The target was a glycosyltransferase family 2 protein from Paenibacillaceae.

Target sequence: MRLSIIMPVYNAGYYLEEAVESISNQTWNGEKEIIIVDDQSEDQSFATAQRLGDRVISVEHGGAAKARNVGLKMACGDYVLFLDADDVLSQDALDNLFTAMEDESNCVVVYGKAKDFISPELSSEQRMKLKARENGYGGVLPGCALIKKSVFDRNGYFDENLSSGETVDWMMSLKETRAVVREINQVTLRRRLHMTNTGRLKREEEMKNYAAILRKRMSKE

Starting minibinder sequence: GEEEEKKRNKEAAKEFVSLAIEEHKRLGEKLREQFKEIVENYPDYQDFTLDDAREFLALLIFKA

Computed backbone of the complex, before any changes:
């Protein structure tokens, strides 16, 4: 049983080592491969990725959905997990996700919870501008999901035209197939809050993407 | 500027919330309590966040 962890990277080299370390420090004993897809970063990200990943490639800038699809096509594991370069996995994440996947034979996706943390290098002034949620929360975040790789043969790959929300869009499509998906209560992803300008999508654009995804679902009902 | 960006953010949130209200009405009685806090607390679009949108979409995926 082999897991491919796919990490899209765009101007996030500062956090990448901690993200990779969170994979290496997992209590889960299965075989893992780390695939890092650099989306034409302008900072030290690619050089850092080359030191850390098992398989590393740089691609022409095209956004996270494209980078995830590139990594997915390279993946050799039976399962995949998409980890953003600025986030970290909880220490027991893979144990909890795989236990839930194995508990139900037809399950193809397991989602854990996320929990925010404020990045420790931020100043007091910067921290005052951020609001970390106190409790774990549900959601369709890329790093929360353990996915059977074979499900992509039936459901297709991520929509590369989406600048954000591609995982939500993909899950909406999967739900229409009546595939068995689960949500567990354990926090499996620690989501970093930080003030970097690199890779940040405008709030308006992301909300419009979510509206488009919802509208697409509603047109099929 | 900041004021123009704030207006655009509010307009995008209004669009999503309008769709969410319509979809909520279609989901039937059993799911209304799960969506109630999101939908009923929407009246001021300036407080509706990306996290609220993500939560609504997650309810559709996992609970609907």
């Amino acid at each position: 049983m082999r897991l491919s962890i796919i990490m899209p990277v765009y101007n996030a080299g500062y956090y990448l080592e901690e993200a990779v370390e969170s994979i290496s420090n997992q209590t889960w004993n299965g075989e893992k491969e780390i695939i890092i897809v650099d989306d034409q970063s302008e900072d030290q990200s690619f050089a850092t990725a080359q030191r850390l990943g098992d398989r590393v490639i740089s691609v022409e800038h095209g956004g996270a959905a494209k980078a995830r699809n590139v990594g997915l096509k390279m993946a050799c594991g039976d399962y995949v997990l998409f980890l953003d370069a600025d986030d970290v996995l909880s220490q027991d994440a893979l144990d909890n996700l795989f236990t839930a996947m194995e508990d139900e034979s037809n399950c193809v996706v397991v989602y854990g919870k996320a929990k925010d943390f404020i990045s420790p290098e931020l100043s007091s002034e910067q921290r005052m501008k951020l609001k970390a949620r106190e409790n774990g929360y549900g959601g369709v975040l890329p790093g929360c999901a353990l996915i059977k790789k074979s499900v992509f043969d039936r459901n297709g790959y991520f929509d590369e035209n989406l600048s954000s929300g591609e995982t939500v869009d993909w899950m909406m499509s999967l739900k229409e197939t009546r595939a068995v998906v689960r949500e567990i209560n354990q926090v499996t992803l620690r989501r970093r809050l930080h003030m970097t300008n690199t890779g940040r999508l405008k709030r308006e654009e992301e909300m419009k993407n979510y509206a488009a995804i919802l509208r697409k679902r509603m047109s099929k009902e | 500027g900041e004021e123009e960006e704030k207006k655009r953010n509010k307009e995008a949130a209004k669009e999503f919330v309008s769709l969410a209200i319509e979809e909520h009405k279609r989901l039937g009685e059993k799911l209304r309590e799960q969506f109630k806090e999101i939908v009923e607390n929407y009246p001021d679009y300036q407080d509706f966040t990306l996290d609220d949108a993500r939560e609504f979409l997650a309810l559709l995926i996992f609970k609907a």

All structures and effects described here were computed, and none was measured experimentally.

The first mutant changed the binder's alanine 13 to methionine, glutamate 22 to tyrosine and phenylalanine 62 to lysine. In summary, the prediction was a large setback. Phe62 had rested against the target's Tyr111, Val181 and Glu183, while Glu22 met target Met218 and Ala13 grazed target Met207. The mutant could not be placed reliably, so loss of the aromatic packing was only one possible cause.

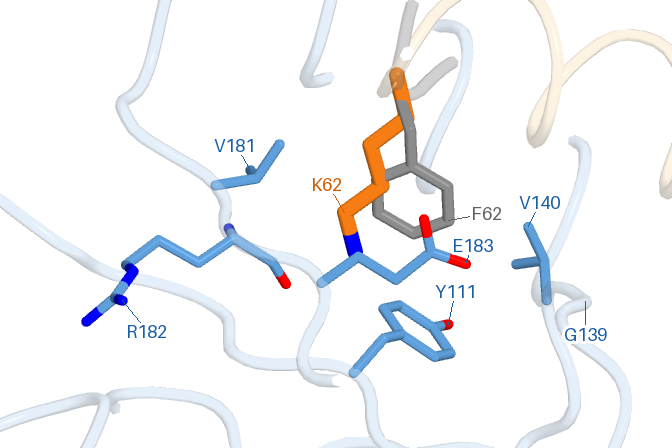
Phenylalanine 62 to lysine, overlaid on the starting pose, with the old side chain gray, the new one orange and target residues, including Tyr111, Val181 and Glu183, blue. The close-ups each come from a single predicted structure, whose polar contacts are dashed; only those that persist from model to model count as bonds in the text.

The starting design, still the parent, next received arginine 26 to threonine, leucine 50 to methionine and leucine 60 to aspartate. On this prediction, binding would be much weaker. No dependable pose emerged. Arg26 had paired with target Glu221, and the leucines had covered target side chains including Met207 and Met172. A carboxylate at position 60 may have been costly to bury.

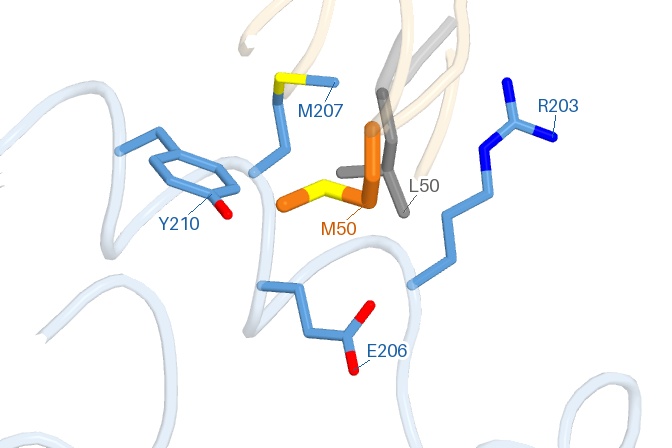
Leucine 50 to methionine, beside target Arg203, Glu206, Met207 and Tyr210.

Computationally, the binder carrying leucine 57 to methionine bound less well than the parent. Leu57, in the third helix, had touched the target's Val168, Met172, Tyr210 and Leu214. Methionine lost Met172, and binder Arg54 lost its hydrogen bond to target Tyr210. A slender, flexible chain apparently fitted this hydrophobic patch less closely.

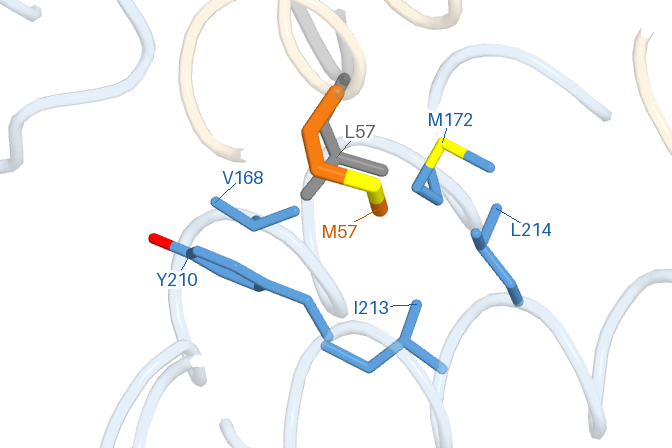
Leucine 57 to methionine, among target Val168, Met172, Tyr210 and Leu214.

Following replacement of arginine 54 with isoleucine and alanine 58 with leucine, predicted binding was greatly reduced. Isoleucine could supply neither the arginine's salt bridge to target Glu206 nor its hydrogen bond to target Tyr210, and leucine added bulk where alanine had lain against target Gly139. Either might explain why no convincing complex was found.

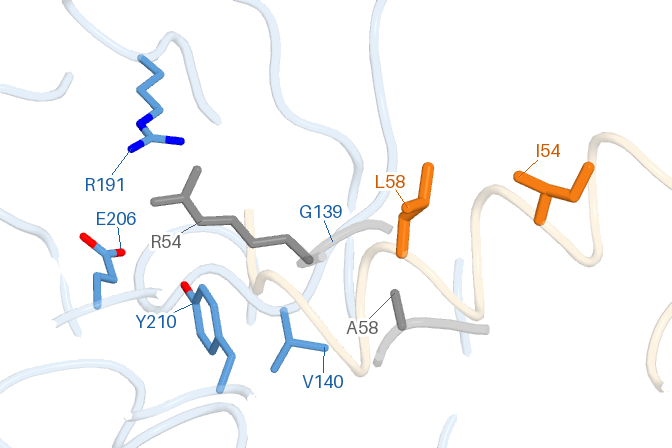
Arginine 54 to isoleucine and alanine 58 to leucine, overlaid on the parent's pose near target Gly139, Glu206 and Tyr210.

Introducing alanine 12 to phenylalanine and leucine 50 to isoleucine sharply lowered the expected affinity. The original residues had approached target Met207 from the first and third helices. A bulky ring or a branch near the backbone could have disturbed that fit, but the mutant's placement was too uncertain to tell.

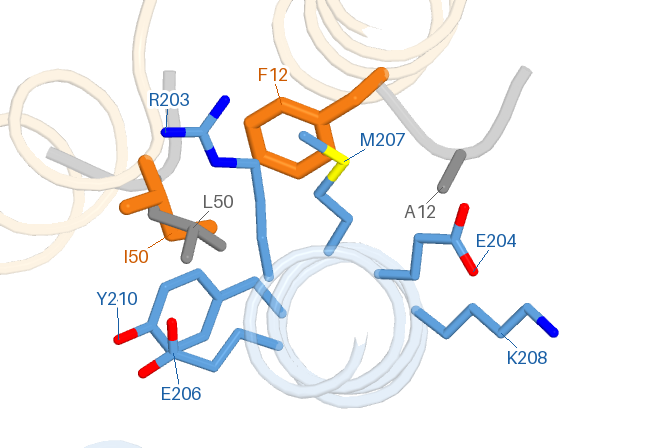
Alanine 12 to phenylalanine and leucine 50 to isoleucine, around target Glu204, Met207 and Tyr210.

For glutamate 23 to tyrosine, the predicted result was a large improvement. Glu23, in the first helix, had formed a salt bridge with target Arg217 but also lay near the like charge of target Glu221. Tyrosine packed against the target's Leu214, Arg217 and Met218 and hydrogen-bonded to its Glu176. Relief of repulsion and better nonpolar coverage probably outweighed the lost ion pair. This mutant became the parent.

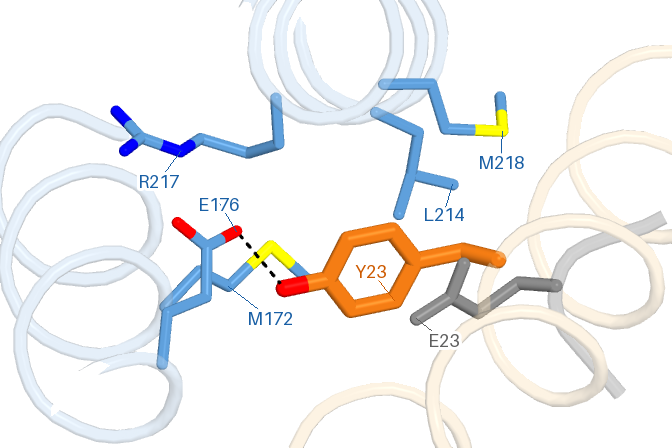
Glutamate 23 to tyrosine, with the old binder overlaid on the new pose, near target Glu176, Leu214, Arg217 and Met218.

On the next prediction, glutamate 33 to lysine would make binding weaker. Neither residue at this second-helix position kept steady contact with the target. Binder Tyr23 lost its hydrogen bond and binder Arg26 its packing against target Met218, but the contacts did not reveal how the charge reversal would cause this.

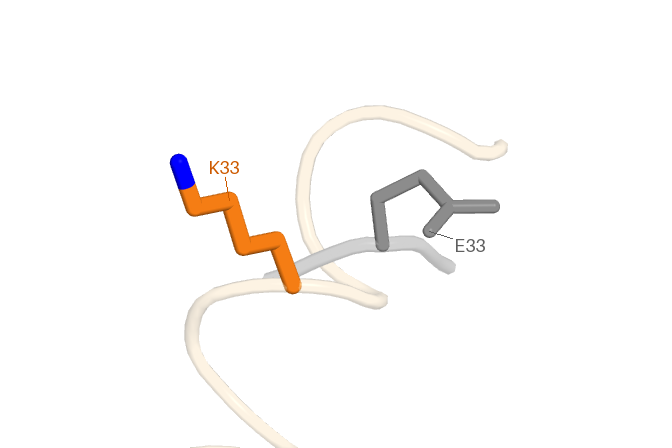
Glutamate 33 to lysine, with no target residue near enough to draw.

Computationally, the mutant combining tyrosine 45 to phenylalanine, glutamine 46 to isoleucine and alanine 64 to asparagine bound far less favorably than the parent. Before and after, position 45 made no lasting contact, while positions 46 and 64 only brushed the target's Arg203 and Lys175, respectively. The contacts left the loss unexplained.

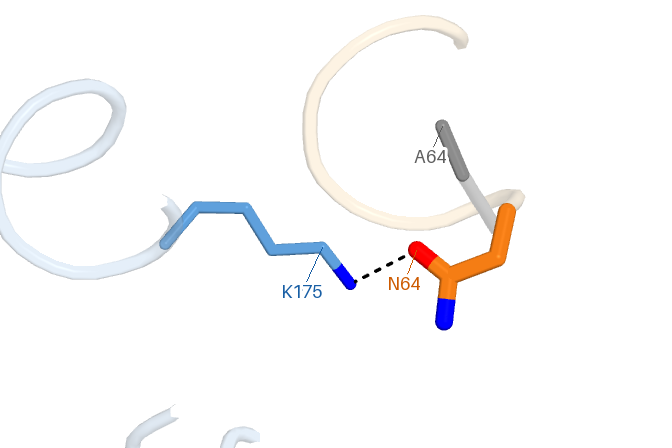
Alanine 64 to asparagine, beside target Lys175.

Following tyrosine 23 to isoleucine and alanine 64 to tryptophan, modelled binding was much reduced. Isoleucine retained the target's Leu214 and Met218 but gave up its Glu176 and Arg217, while the terminal tryptophan reached target Arg217 and Glu221. The tyrosine's longer reach may have been missed, although its share was not isolated.

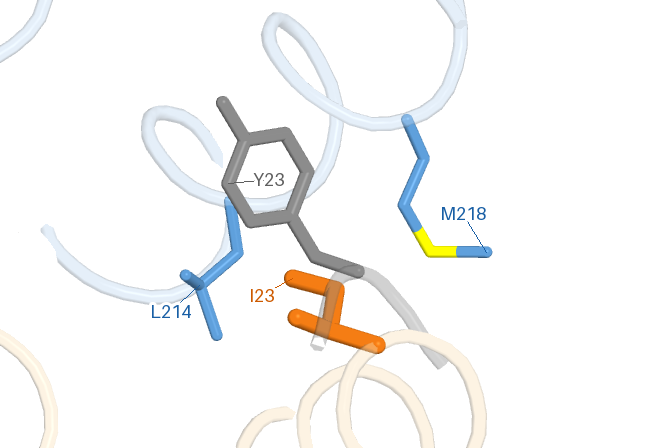
Tyrosine 23 to isoleucine, with the old binder overlaid on the new pose, beside target Leu214 and Met218.

Changing alanine 20 to glutamate and arginine 26 to leucine greatly lowered the predicted affinity. Leu26 still touched target Met218 but could not preserve the hydrogen bond to the backbone of target Arg217. Glu20, like alanine, scarcely reached target Leu214, yet it brought a charge near that nonpolar residue. Either change could have contributed.

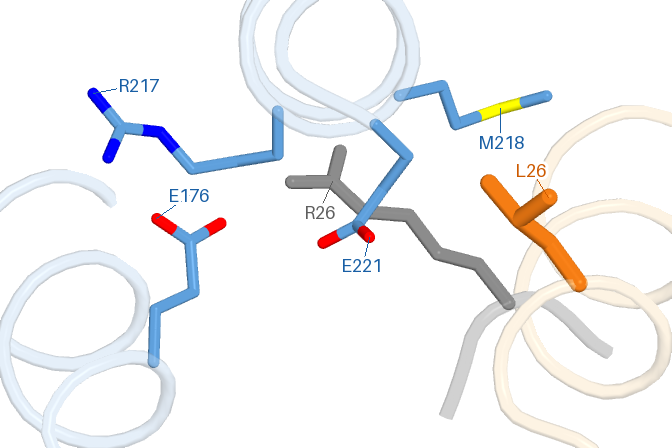
Arginine 26 to leucine, near target Arg217, Met218 and Glu221.

Lysine 25 to proline, glutamine 46 to isoleucine and leucine 57 to phenylalanine amounted to a predicted improvement. In this parent, Leu57 had touched only the target's Val168 and Tyr210, whereas phenylalanine also reached its Met172, Ile213 and Leu214. Positions 25 and 46 made little or no contact, so fuller packing by the ring was the likeliest explanation, though unproven. Binder Tyr23 lost its hydrogen bond, suggesting that the bond was dispensable. All three replacements passed into the new parent.

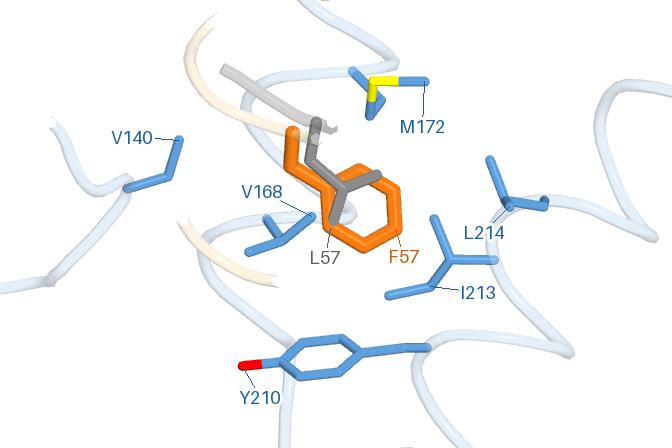
Leucine 57 to phenylalanine, among target Val168, Met172, Tyr210, Ile213 and Leu214.

Asparagine 9 to tryptophan with arginine 54 to lysine would, as modelled, weaken binding. Tryptophan traded a hydrogen bond to the backbone of target Glu204 for packing against that residue and its neighbor Arg203. Lysine paired with target Glu206 but lost the hydrogen bond to target Tyr210 and the contact with target Leu141. Positive charge alone may not have sufficed at position 54.

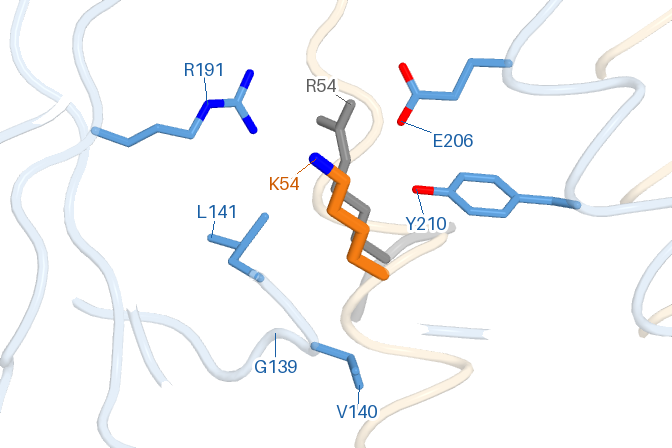
Arginine 54 to lysine, near target Leu141, Arg191, Glu206 and Tyr210.

Computationally, the binder carrying tyrosine 23 to isoleucine, phenylalanine 56 to tryptophan and phenylalanine 62 to asparagine compared very unfavorably with the parent. It had no reliable binding geometry. Tyr23 and Phe56 had both leaned on target Leu214, and Phe62 on the target strands bearing Tyr111 and Val181. Removal of the Phe62 ring again coincided with a large loss, though again in company.

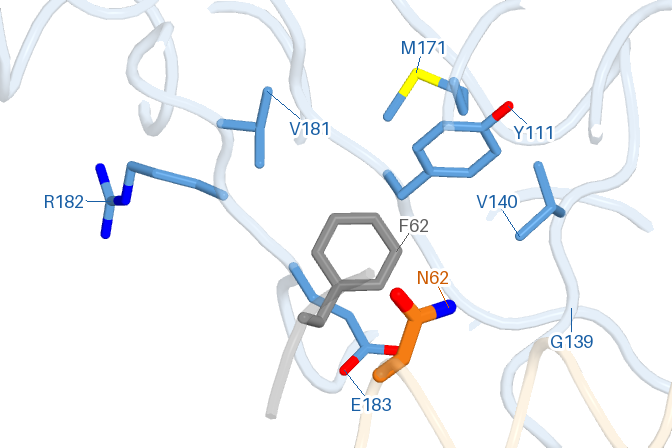
Phenylalanine 62 to asparagine, overlaid on the parent's pose near target Tyr111, Val181, Arg182 and Glu183.

After the single replacement of phenylalanine 57 to valine, predicted binding fell steeply. Valine kept only target Val168, abandoning the target's Met172, Tyr210, Ile213 and Leu214. Taken with the leucine and methionine results, this suggested that the patch rewarded a broad, rigid hydrophobic group.

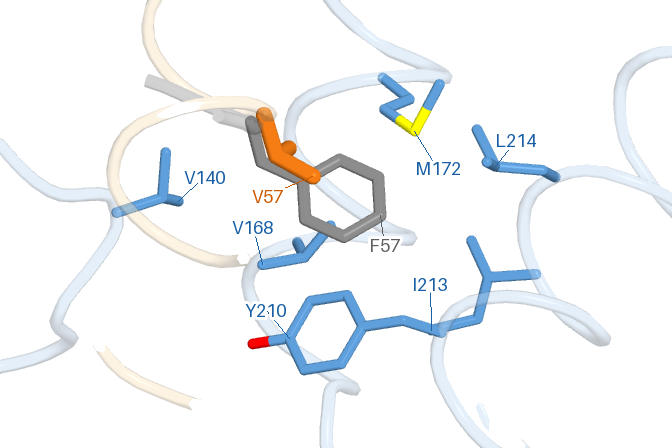
Phenylalanine 57 to valine, among target Val168, Met172, Tyr210, Ile213 and Leu214.

Introducing leucine 19 to asparagine, leucine 50 to glutamine and phenylalanine 56 to isoleucine severely lowered the computed affinity. The original side chains had covered a target helix at Ala211, Met207 and Leu214, respectively. Polar amides and a smaller hydrophobe probably suited that face poorly, but there was no trustworthy pose to inspect.

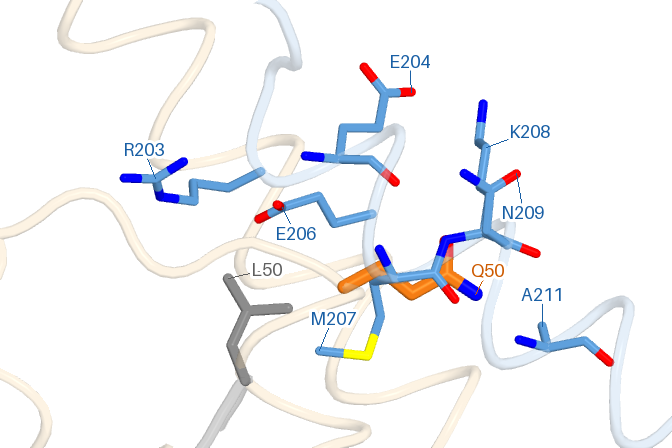
Leucine 50 to glutamine, overlaid on the parent's pose near target Arg203, Glu206 and Met207.

For leucine 19 to glutamate with aspartate 51 to tryptophan, the prediction was a setback. Glu19 gained a salt bridge to target Arg215. Trp51, however, found no steady partner, whereas aspartate had paired with target Arg191 and made a backbone hydrogen bond to target Arg133. The new ion pair apparently did not repay the losses.

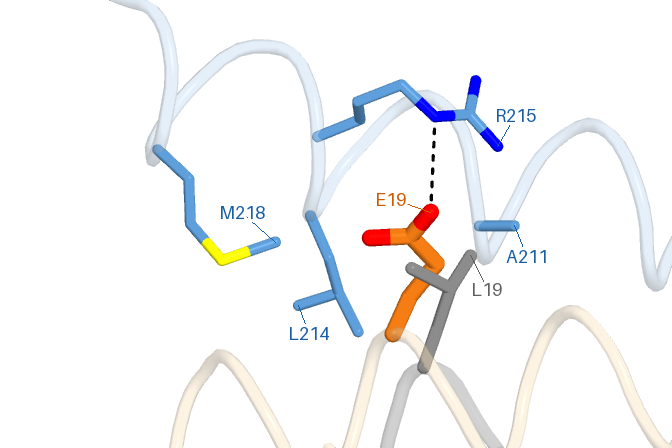
Leucine 19 to glutamate, near target Ala211, Leu214 and Arg215.

Asparagine 9 to phenylalanine together with glutamate 29 to lysine was predicted to make binding stronger. Phe9 exchanged the hydrogen bond to the backbone of target Glu204 for packing against target Arg203 and Met207, while position 29 stayed out of contact. Binder Phe35 also reached Met207, and binder Glu5 paired with Arg203. Covering the methionine, which Trp9 had not done, may have helped, although neither ring was tested alone. Both replacements were kept.

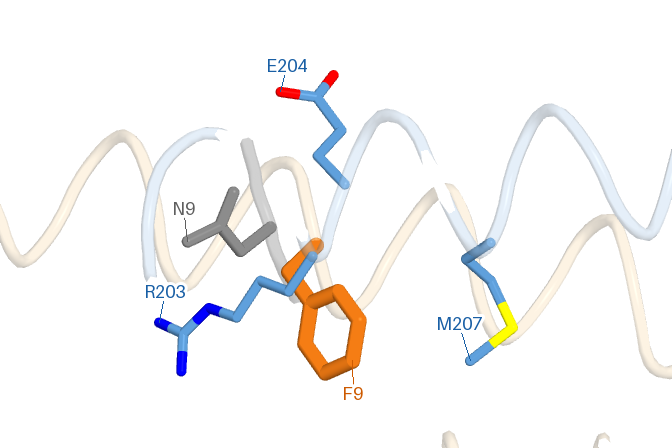
Asparagine 9 to phenylalanine, beside target Arg203, Glu204 and Met207.

This last mutant was the best design and was predicted to bind far better than the start. It carried Phe9, Tyr23, Pro25, Lys29, Ile46 and Phe57, and its interface was modelled with confidence.

Final sequence: GEEEEKKRFKEAAKEFVSLAIEYHPRLGKKLREQFKEIVENYPDYIDFTLDDAREFFALLIFKA

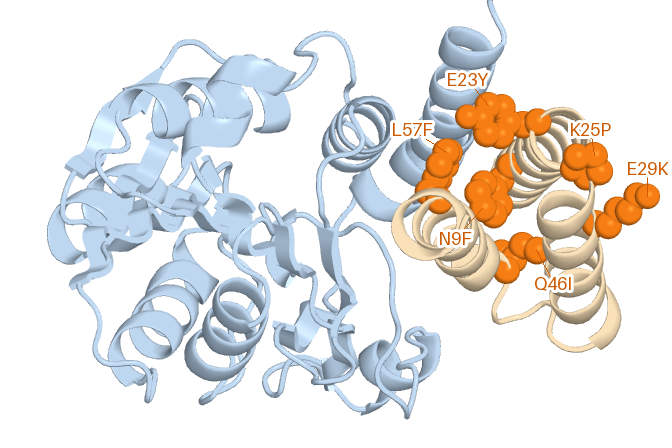
The final complex, with the target pale blue, the binder pale orange and side chains that differ from the start as orange spheres.

Overall, the predictions favored a binder that laid hydrophobic side chains along the target's Met207, Tyr210, Leu214 and Met218 and across to its Val168 and Met172. The clearest preferences, each supported by a single replacement, were for tyrosine at binder position 23 and phenylalanine at 57. Combined replacements more tentatively favored phenylalanine at 9, 56 and 62, leucine at 19, 50 and 60, and small residues at 12 and 58. Among the polar contacts, they favored keeping binder Asp51 opposite target Arg133 and Arg191, and binder Arg54 opposite target Glu206 and Tyr210. They disfavored a small or flexible residue at 57 and, less certainly, polar groups on the nonpolar face or added bulk at the closely packed alanines.